Student: What surface does this nanobody cover on its target, a bacterial DUF4276 family protein?

Target: MVKRRIILFSESLRLGHTVPQAIEQYSADARAVAQLLKNNITALQQDEIEIEARGFNGKKEFMAKLPIAVRDSFETFRHRSDEFEIFVVALSDSDTNDKSKITKIRRQLLRKIDHMLSERERARVHVMFAVQAIEAWVLADAQRLNEYLGVSNKAKHENEPEKIENPKQIVKNLFEQSRRKYTPLRLLELLPQLRISELQRCKHFNEFYNCITTIVNASGTRIS

Starting nanobody: QVQLQESGGGLVQAGGSLRLSCAASGRTFRFLNMGWFRQAPGKEREFVAAVNFNGGITYYADSVKGRFTISRDNAKNTVFLQMNSLKPEDTAVYYCAGGLAFSKRLRVSDALYWGKGTQVTVSS

Structure prediction before any mutation:
Amino acid sequence: MVKRRIILFSESLRLGHTVPQAIEQYSADARAVAQLLKNNITALQQDEIEIEARGFNGKKEFMAKLPIAVRDSFETFRHRSDEFEIFVVALSDSDTNDKSKITKIRRQLLRKIDHMLSERERARVHVMFAVQAIEAWVLADAQRLNEYLGVSNKAKHENEPEKIENPKQIVKNLFEQSRRKYTPLRLLELLPQLRISELQRCKHFNEFYNCITTIVNASGTRIS
Amino acid sequence: QVQLQESGGGLVQAGGSLRLSCAASGRTFRFLNMGWFRQAPGKEREFVAAVNFNGGITYYADSVKGRFTISRDNAKNTVFLQMNSLKPEDTAVYYCAGGLAFSKRLRVSDALYWGKGTQVTVSS
Repeated sequence: MVKRRIILFSESLRLGHTVPQAIEQYSADARAVAQLLKNNITALQQDEIEIEARGFNGKKEFMAKLPIAVRDSFETFRHRSDEFEIFVVALSDSDTNDKSKITKIRRQLLRKIDHMLSERERARVHVMFAVQAIEAWVLADAQRLNEYLGVSNKAKHENEPEKIENPKQIVKNLFEQSRRKYTPLRLLELLPQLRISELQRCKHFNEFYNCITTIVNASGTRIS
Repeated sequence: QVQLQESGGGLVQAGGSLRLSCAASGRTFRFLNMGWFRQAPGKEREFVAAVNFNGGITYYADSVKGRFTISRDNAKNTVFLQMNSLKPEDTAVYYCAGGLAFSKRLRVSDALYWGKGTQVTVSS
């Protein structure tokens, strides 16, 4: 049976020198999202399908280096295709809710990637967005954010979290109001415990989550 | 930051029982998946048991399943490991771990926080 592996890339900074050496190679965003998925998807929780979090040092490095990192991920496992089936999911903050700009960014990344991959490999690459940033997902679950901060009703329910401008700054302000500093470590503690049903009000979270569950739930190790 | 402190280790005869406790400091304990690892002399640190943040899901290493029980008390910021039917091969330093990427096969790299460890020695 060929084992499926998901490699999840994100653009946020890697965890710094204050974390165990084994997790220095993960970004806070990608590791937090991988933990959220493992908390909520049985096949990932049971390691029936592996998910591996990788990150870059910010948006500029992500955009510049992602295509080569994707190629290298497939190259690493090409000689082991009888053992592994690789899927790549790249997650980027959009920094906008303008659909045409998001489409343009997706096309730019995919065009660079397409030239480096076979048609079969290219079909296993998915470029996804957190709109306008991953902090919109944090704001989508106001109840859990308030619980985390130990406050009542500071974070308000958001019907359309993807319309929020500067969601990272809003999260930072809520932490400051609670006499806390918003750091990558706080994202790692908080994000995995947010409720999927609340996050699914974010259209682009829902697209991302459905992408992951489709990979996980695809029947059909094909017998040839 | 979360600080973890284990207690309850000691010397026990084979077949006996011990209960380990892990006290956690900090306001975020209730958001952390927690677990226990152990390290015998000359061996790598290995997974023993994990419990998710609200206590609803637990996992155990095969070597301890049925003998050990992990639990947590979020009101007291404490994780417990009840160890029954102890064997000499259970002799190790036991470490509390926090902030786990919760899965069936946990690794040392999956933890954000570690305690200092407590020695458990099982004599034959």

Tutor: A mostly helical surface with adjoining loops. The binder's CDR1 lies against target Y148, E189 and Q193, while CDR2 and CDR3 both reach target Q45 and Q46. Numbering is sequential along each chain, with no antibody scheme. All structures and outcomes here are computed, not measured.

Student: Does the K104L variant, in the binder's CDR3, hold the target more tightly?

Tutor: Yes, the predicted hold is tighter. Both residues form a backbone-to-backbone hydrogen bond with target Q45 and rest against Q46, but leucine also packs against Q45, which may suit an uncharged side chain. Elsewhere, binder R27 gains a hydrogen bond to the backbone of target L149. This becomes the working design.

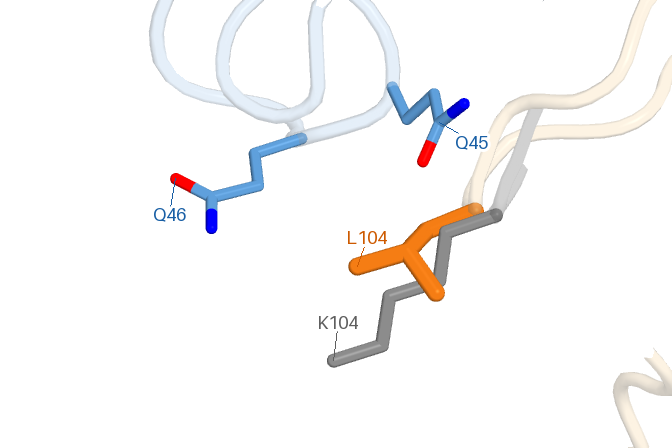
K104L beside target Q45 and Q46, with the old side chain gray, the new one orange and target residues blue. Dashes in these pictures mark polar contacts in a single prediction; only those that persist from model to model count as bonds in the text.

Student: Does F102Q, also in CDR3, reduce the binder's hold?

Tutor: No, the modelled hold becomes firmer. Phenylalanine only grazes target K38, N39 and Q45. Glutamine settles against N39, and its backbone hydrogen-bonds to N39 and Q45. A polar residue seems to suit this amide-rich patch, even though binder F53 loses contact with target R144, and binder S103 with target Q45. The working design takes F102Q.

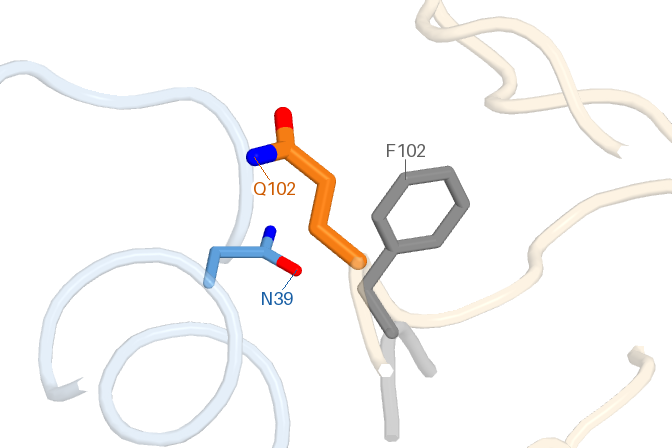
F102Q beside target N39.

Student: Does Y113R, at the end of CDR3, improve binding, or is it a liability?

Tutor: It is predicted to be a serious liability. Tyrosine lies against target L185 and E189 and hydrogen-bonds to E189. Arginine keeps only the L185 contact, despite a charge that could complement glutamate. Binder T28 also stops packing against E189, although binder F53 regains target R144. The ring probably positions a hydrogen-bond donor better than a flexible chain does. Y113 stays.

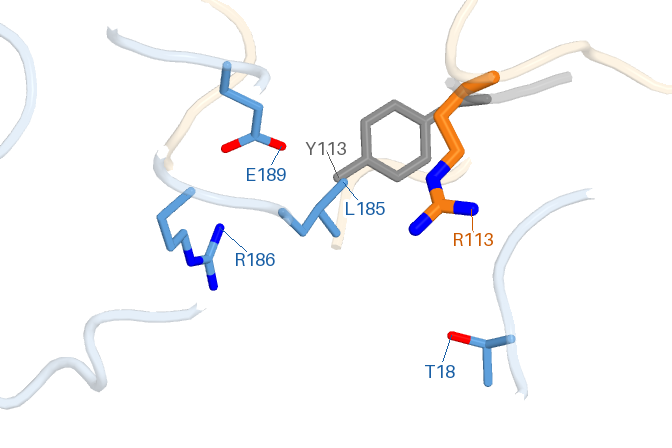
Y113R with target T18, L185, R186 and E189.

Student: Is binding preserved, improved or reduced following Q102D?

Tutor: Greatly reduced, in the prediction. Glutamine engages target N39 and Q45, whereas the aspartate variant cannot be placed reliably on the target. A shorter, charged side chain may be costly to bury here, but there are no new contacts to confirm that. Q102 stays.

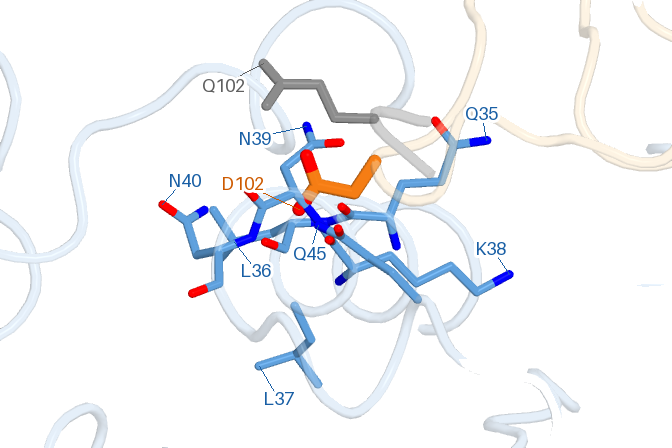
Q102D laid onto the earlier design's pose, near target Q35, K38, N39 and Q45.

Student: Would ordering L104M give me a better binder than I have now?

Tutor: No, expect an equivalent one. In this comparison, both leucine and methionine merely brush target Q45, so exchanging these hydrophobic side chains seems to change little. The working design keeps L104.

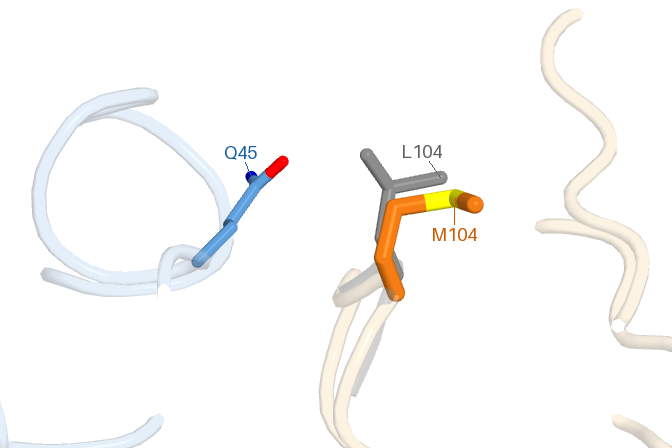
L104M beside target Q45.

Student: Would L32V, in CDR1, strengthen the grip?

Tutor: No, it sharply weakens the predicted grip. Valine touches target E189 as leucine does, and the one contact lost is between binder R27 and target R180. That hardly explains so large a drop; perhaps the shorter, beta-branched side chain shifts CDR1. L32 stays.

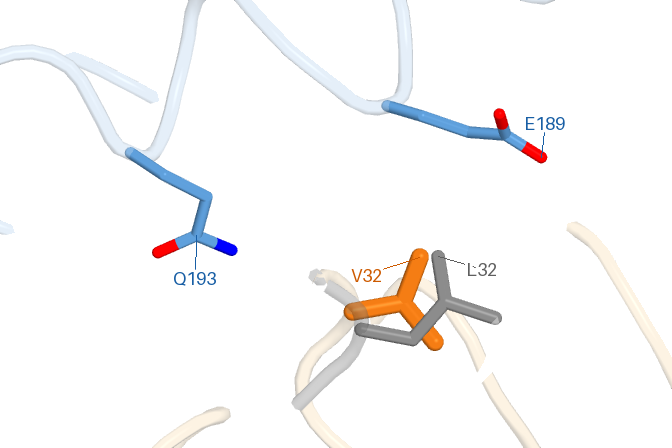
L32V with target E189 and Q193.

Student: Does the Y113H variant hold on more tightly?

Tutor: Seemingly not; its modelled grip loosens. Histidine retains the contact with target L185 and the hydrogen bond to E189, but no longer packs against E189. Binder T28 loses its hydrogen bond to E189, and binder R27 its contact with target R180. The smaller ring appears to do part of tyrosine's job, and more of it than arginine. Y113 remains.

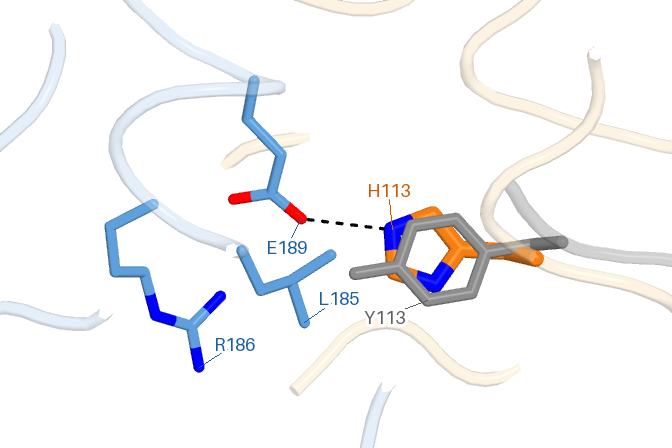
Y113H with target L185, R186 and E189.

Student: Does G99V, near the start of CDR3, reduce the hold?

Tutor: Yes, the computed hold falls steeply. Glycine only skims target Q35, and the valine variant has no dependable bound arrangement. Glycine permits tight spacing and unusual backbone angles, so a side chain might distort the loop itself. G99 stays.

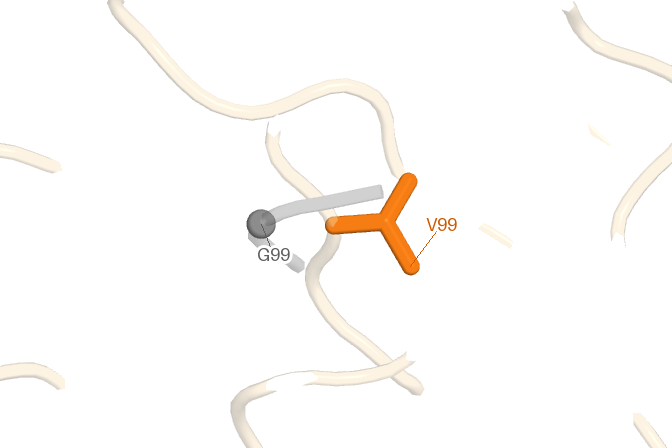
G99V, with no target residue close enough to be drawn.

Student: Do R30N and Q102T together improve binding, or are they a liability?

Tutor: The pair is a predicted liability. Binder position 30, in CDR1, makes no lasting target contact with either residue. Threonine at 102 keeps the backbone hydrogen bond to target N39, but loses the one to Q45 and the packing against N39. Binder R105 gains hydrogen bonds to the backbones of target L44 and I49. The losses at 102 are a plausible cause, though neither substitution is isolated. Neither is kept.

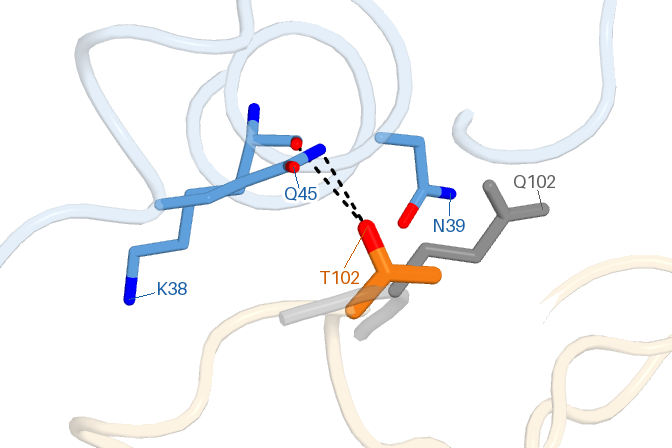
Q102T with target K38, N39 and Q45.

Student: Is binding preserved, improved or reduced following F53M, in CDR2?

Tutor: Improved, by prediction. Methionine rests against target Q193 just as phenylalanine does, and binder N33 gains a hydrogen bond to target N39. The slimmer, flexible side chain may let its neighbours settle closer. F53M joins the working design.

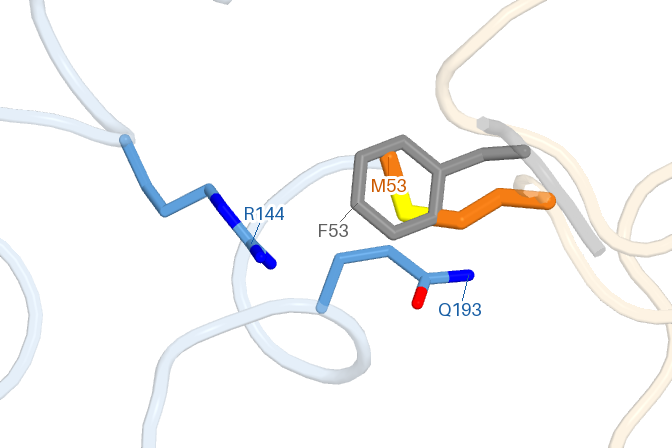
F53M with target R144 and Q193.

Student: Would ordering R27K, in CDR1, give me a better binder?

Tutor: No, the two are predicted to be equivalent. Both residues lie against target R180. With lysine, the close approach of like charges disappears, although the side chain is still positive, and binder R105 gains a hydrogen bond to the backbone of target I49. Neither change brings a clear benefit, so R27 stays.

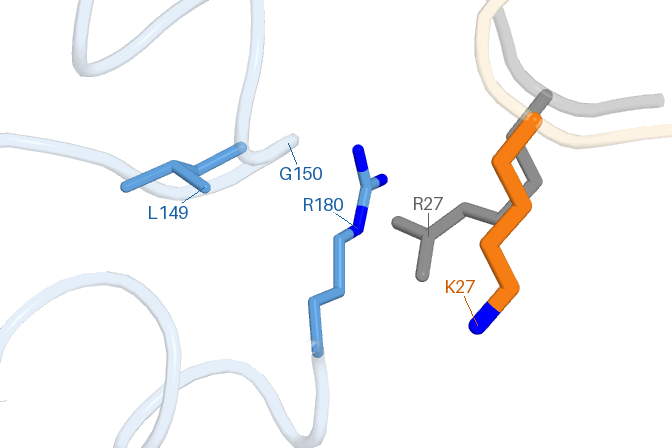
R27K with target L149, G150 and R180.

Student: Would Y59M in CDR2, together with R105N in CDR3, strengthen the grip?

Tutor: Yes, they strengthen predicted binding. Tyrosine's hydrogen bond to target Q45 gives way to a glancing touch from methionine. Asparagine stays against target D47 but lacks arginine's salt bridge to it. The backbone of binder D110 gains a hydrogen bond to target Q35, while binder Q102 loses one to the backbone of target N39. These contacts do not readily explain the gain, and neither substitution can be credited alone. Both enter the working design.

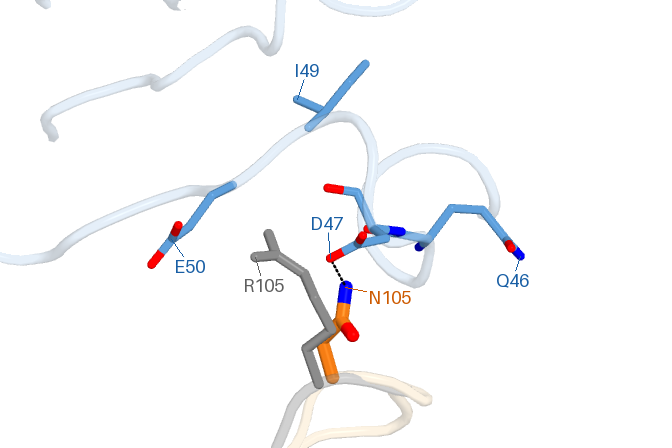
R105N with target Q46, D47, I49 and E50.

Student: Does the G99S variant hold the target more tightly?

Tutor: Seemingly not; its computed grip loosens drastically. In the working design, glycine's backbone now hydrogen-bonds to target Q35. With serine, the binder's placement becomes uncertain. Since small, polar serine fares badly as valine does, the loop may need glycine's lack of a side chain. G99 remains.

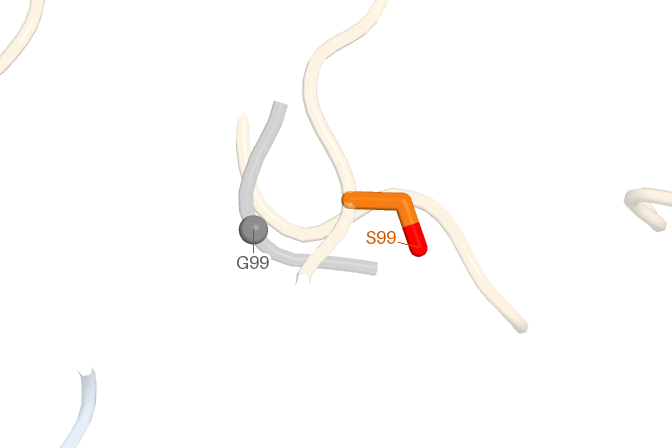
G99S, with no target residue near enough to appear.

Student: Does F31H, in CDR1, reduce the hold?

Tutor: Yes, the predicted hold is much reduced. Phenylalanine nestles among target R144, E147, Y148, L190 and Q193, with its backbone hydrogen-bonded to Q193. The histidine variant yields no trustworthy complex. Its smaller, more polar ring is probably a poor match for the nonpolar surfaces of Y148 and L190. F31 stays.

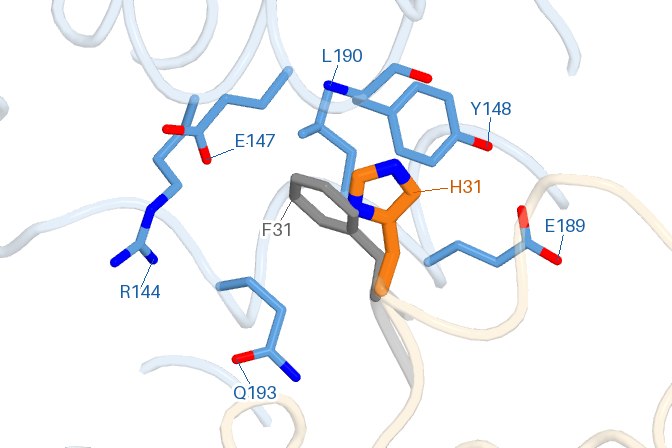
F31H laid onto the earlier design's pose, among target R144, E147, Y148, E189, L190 and Q193.

Student: Does A111E, in CDR3, improve binding, or is it a liability?

Tutor: It is modelled as a major liability. Alanine lightly touches target P20 and R31, and the glutamate variant finds no convincing position. Although glutamate could in principle pair with R31, there may be too little room or water here for a larger, charged group. A111 stays.

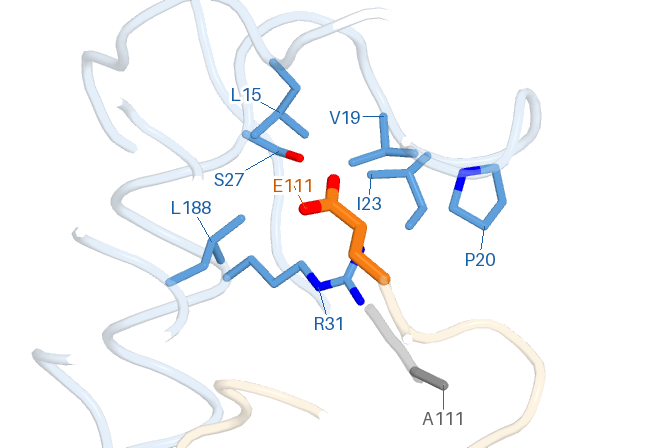
A111E laid onto the earlier design's pose, near target P20, I23, R31 and L188.

Student: Is binding preserved, improved or reduced following G99L with Q102N?

Tutor: Predicted binding is greatly reduced. Leucine loses glycine's backbone hydrogen bond to target Q35, and asparagine only grazes N39 and Q45, where glutamine sits snugly. CDR3 appears to rearrange: binder L100 now meets target Q35 and L188, and the backbone of binder A101 bonds to Q35. Meanwhile binder L32, D110 and L112 lose their contacts with target E189, Q35 and L188, respectively. This fits the other glycine replacements, but Q102N may contribute too. Both are dropped.

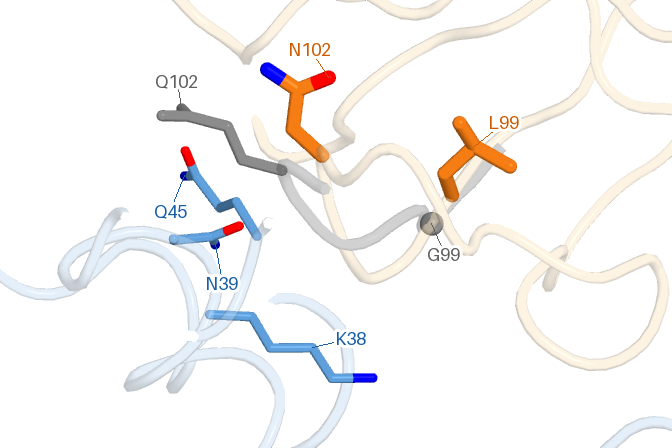
Q102N and G99L with target K38, N39 and Q45.

Student: Would ordering R30S give me a better binder?

Tutor: No, its expected binding is about the same. Arginine just reaches target E147, and serine makes no persistent contact, so this side chain seems to contribute little. R30 stays.

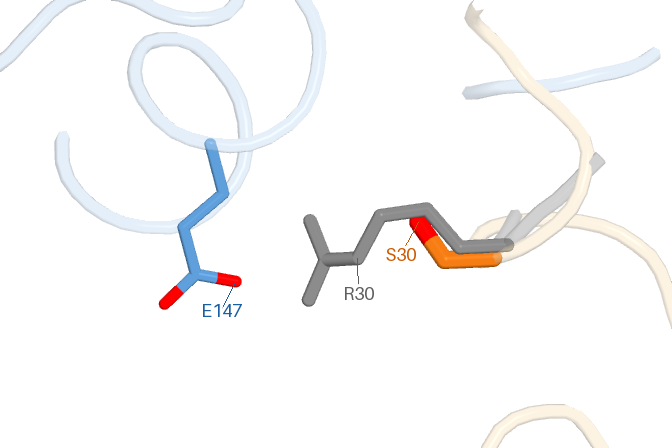
R30S beside target E147.

Student: Which design comes out best overall?

Tutor: The working design carrying F53M, Y59M, F102Q, K104L and R105N. It is predicted to bind far better than the starting nanobody, and its interface is modelled with confidence.

Final nanobody: QVQLQESGGGLVQAGGSLRLSCAASGRTFRFLNMGWFRQAPGKEREFVAAVNMNGGITMYADSVKGRFTISRDNAKNTVFLQMNSLKPEDTAVYYCAGGLAQSLNLRVSDALYWGKGTQVTVSS

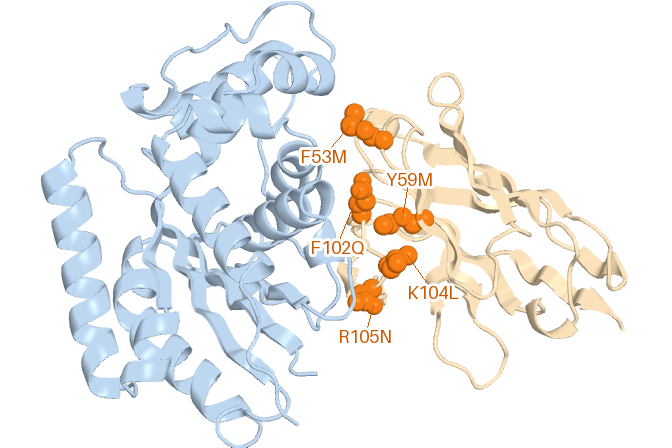
The whole final complex, with the target pale blue, the binder pale orange and side chains that differ from the start as orange spheres.

Student: What does this target want from a binder?

Tutor: The predictions favor aromatic and hydrophobic side chains against its helices: binder F31 beside target Y148 and L190, binder L32 against target E189, and binder Y113 spanning target L185 and E189. Binder T28 adds another hydrogen bond to E189, and binder L112 covers target L185 and L188, though neither is varied.

Along the target's polar stretch from Q35 to D47, they favor a CDR3 that offers backbone hydrogen bonds, with glycine at 99, glutamine at 102, and leucine or methionine at 104. They also favor methionine at binder position 53, and M59 with N105 as a pair. Binder position 27 tolerates lysine, and position 30 serine.

They disfavor replacing binder G99, putting acidic residues at 102 or 111, shortening L32 to valine, exchanging F31 or Y113 for histidine, or placing arginine at 113. On this surface, close fit and loop shape appear to count for more in predicted binding than simply pairing opposite charges.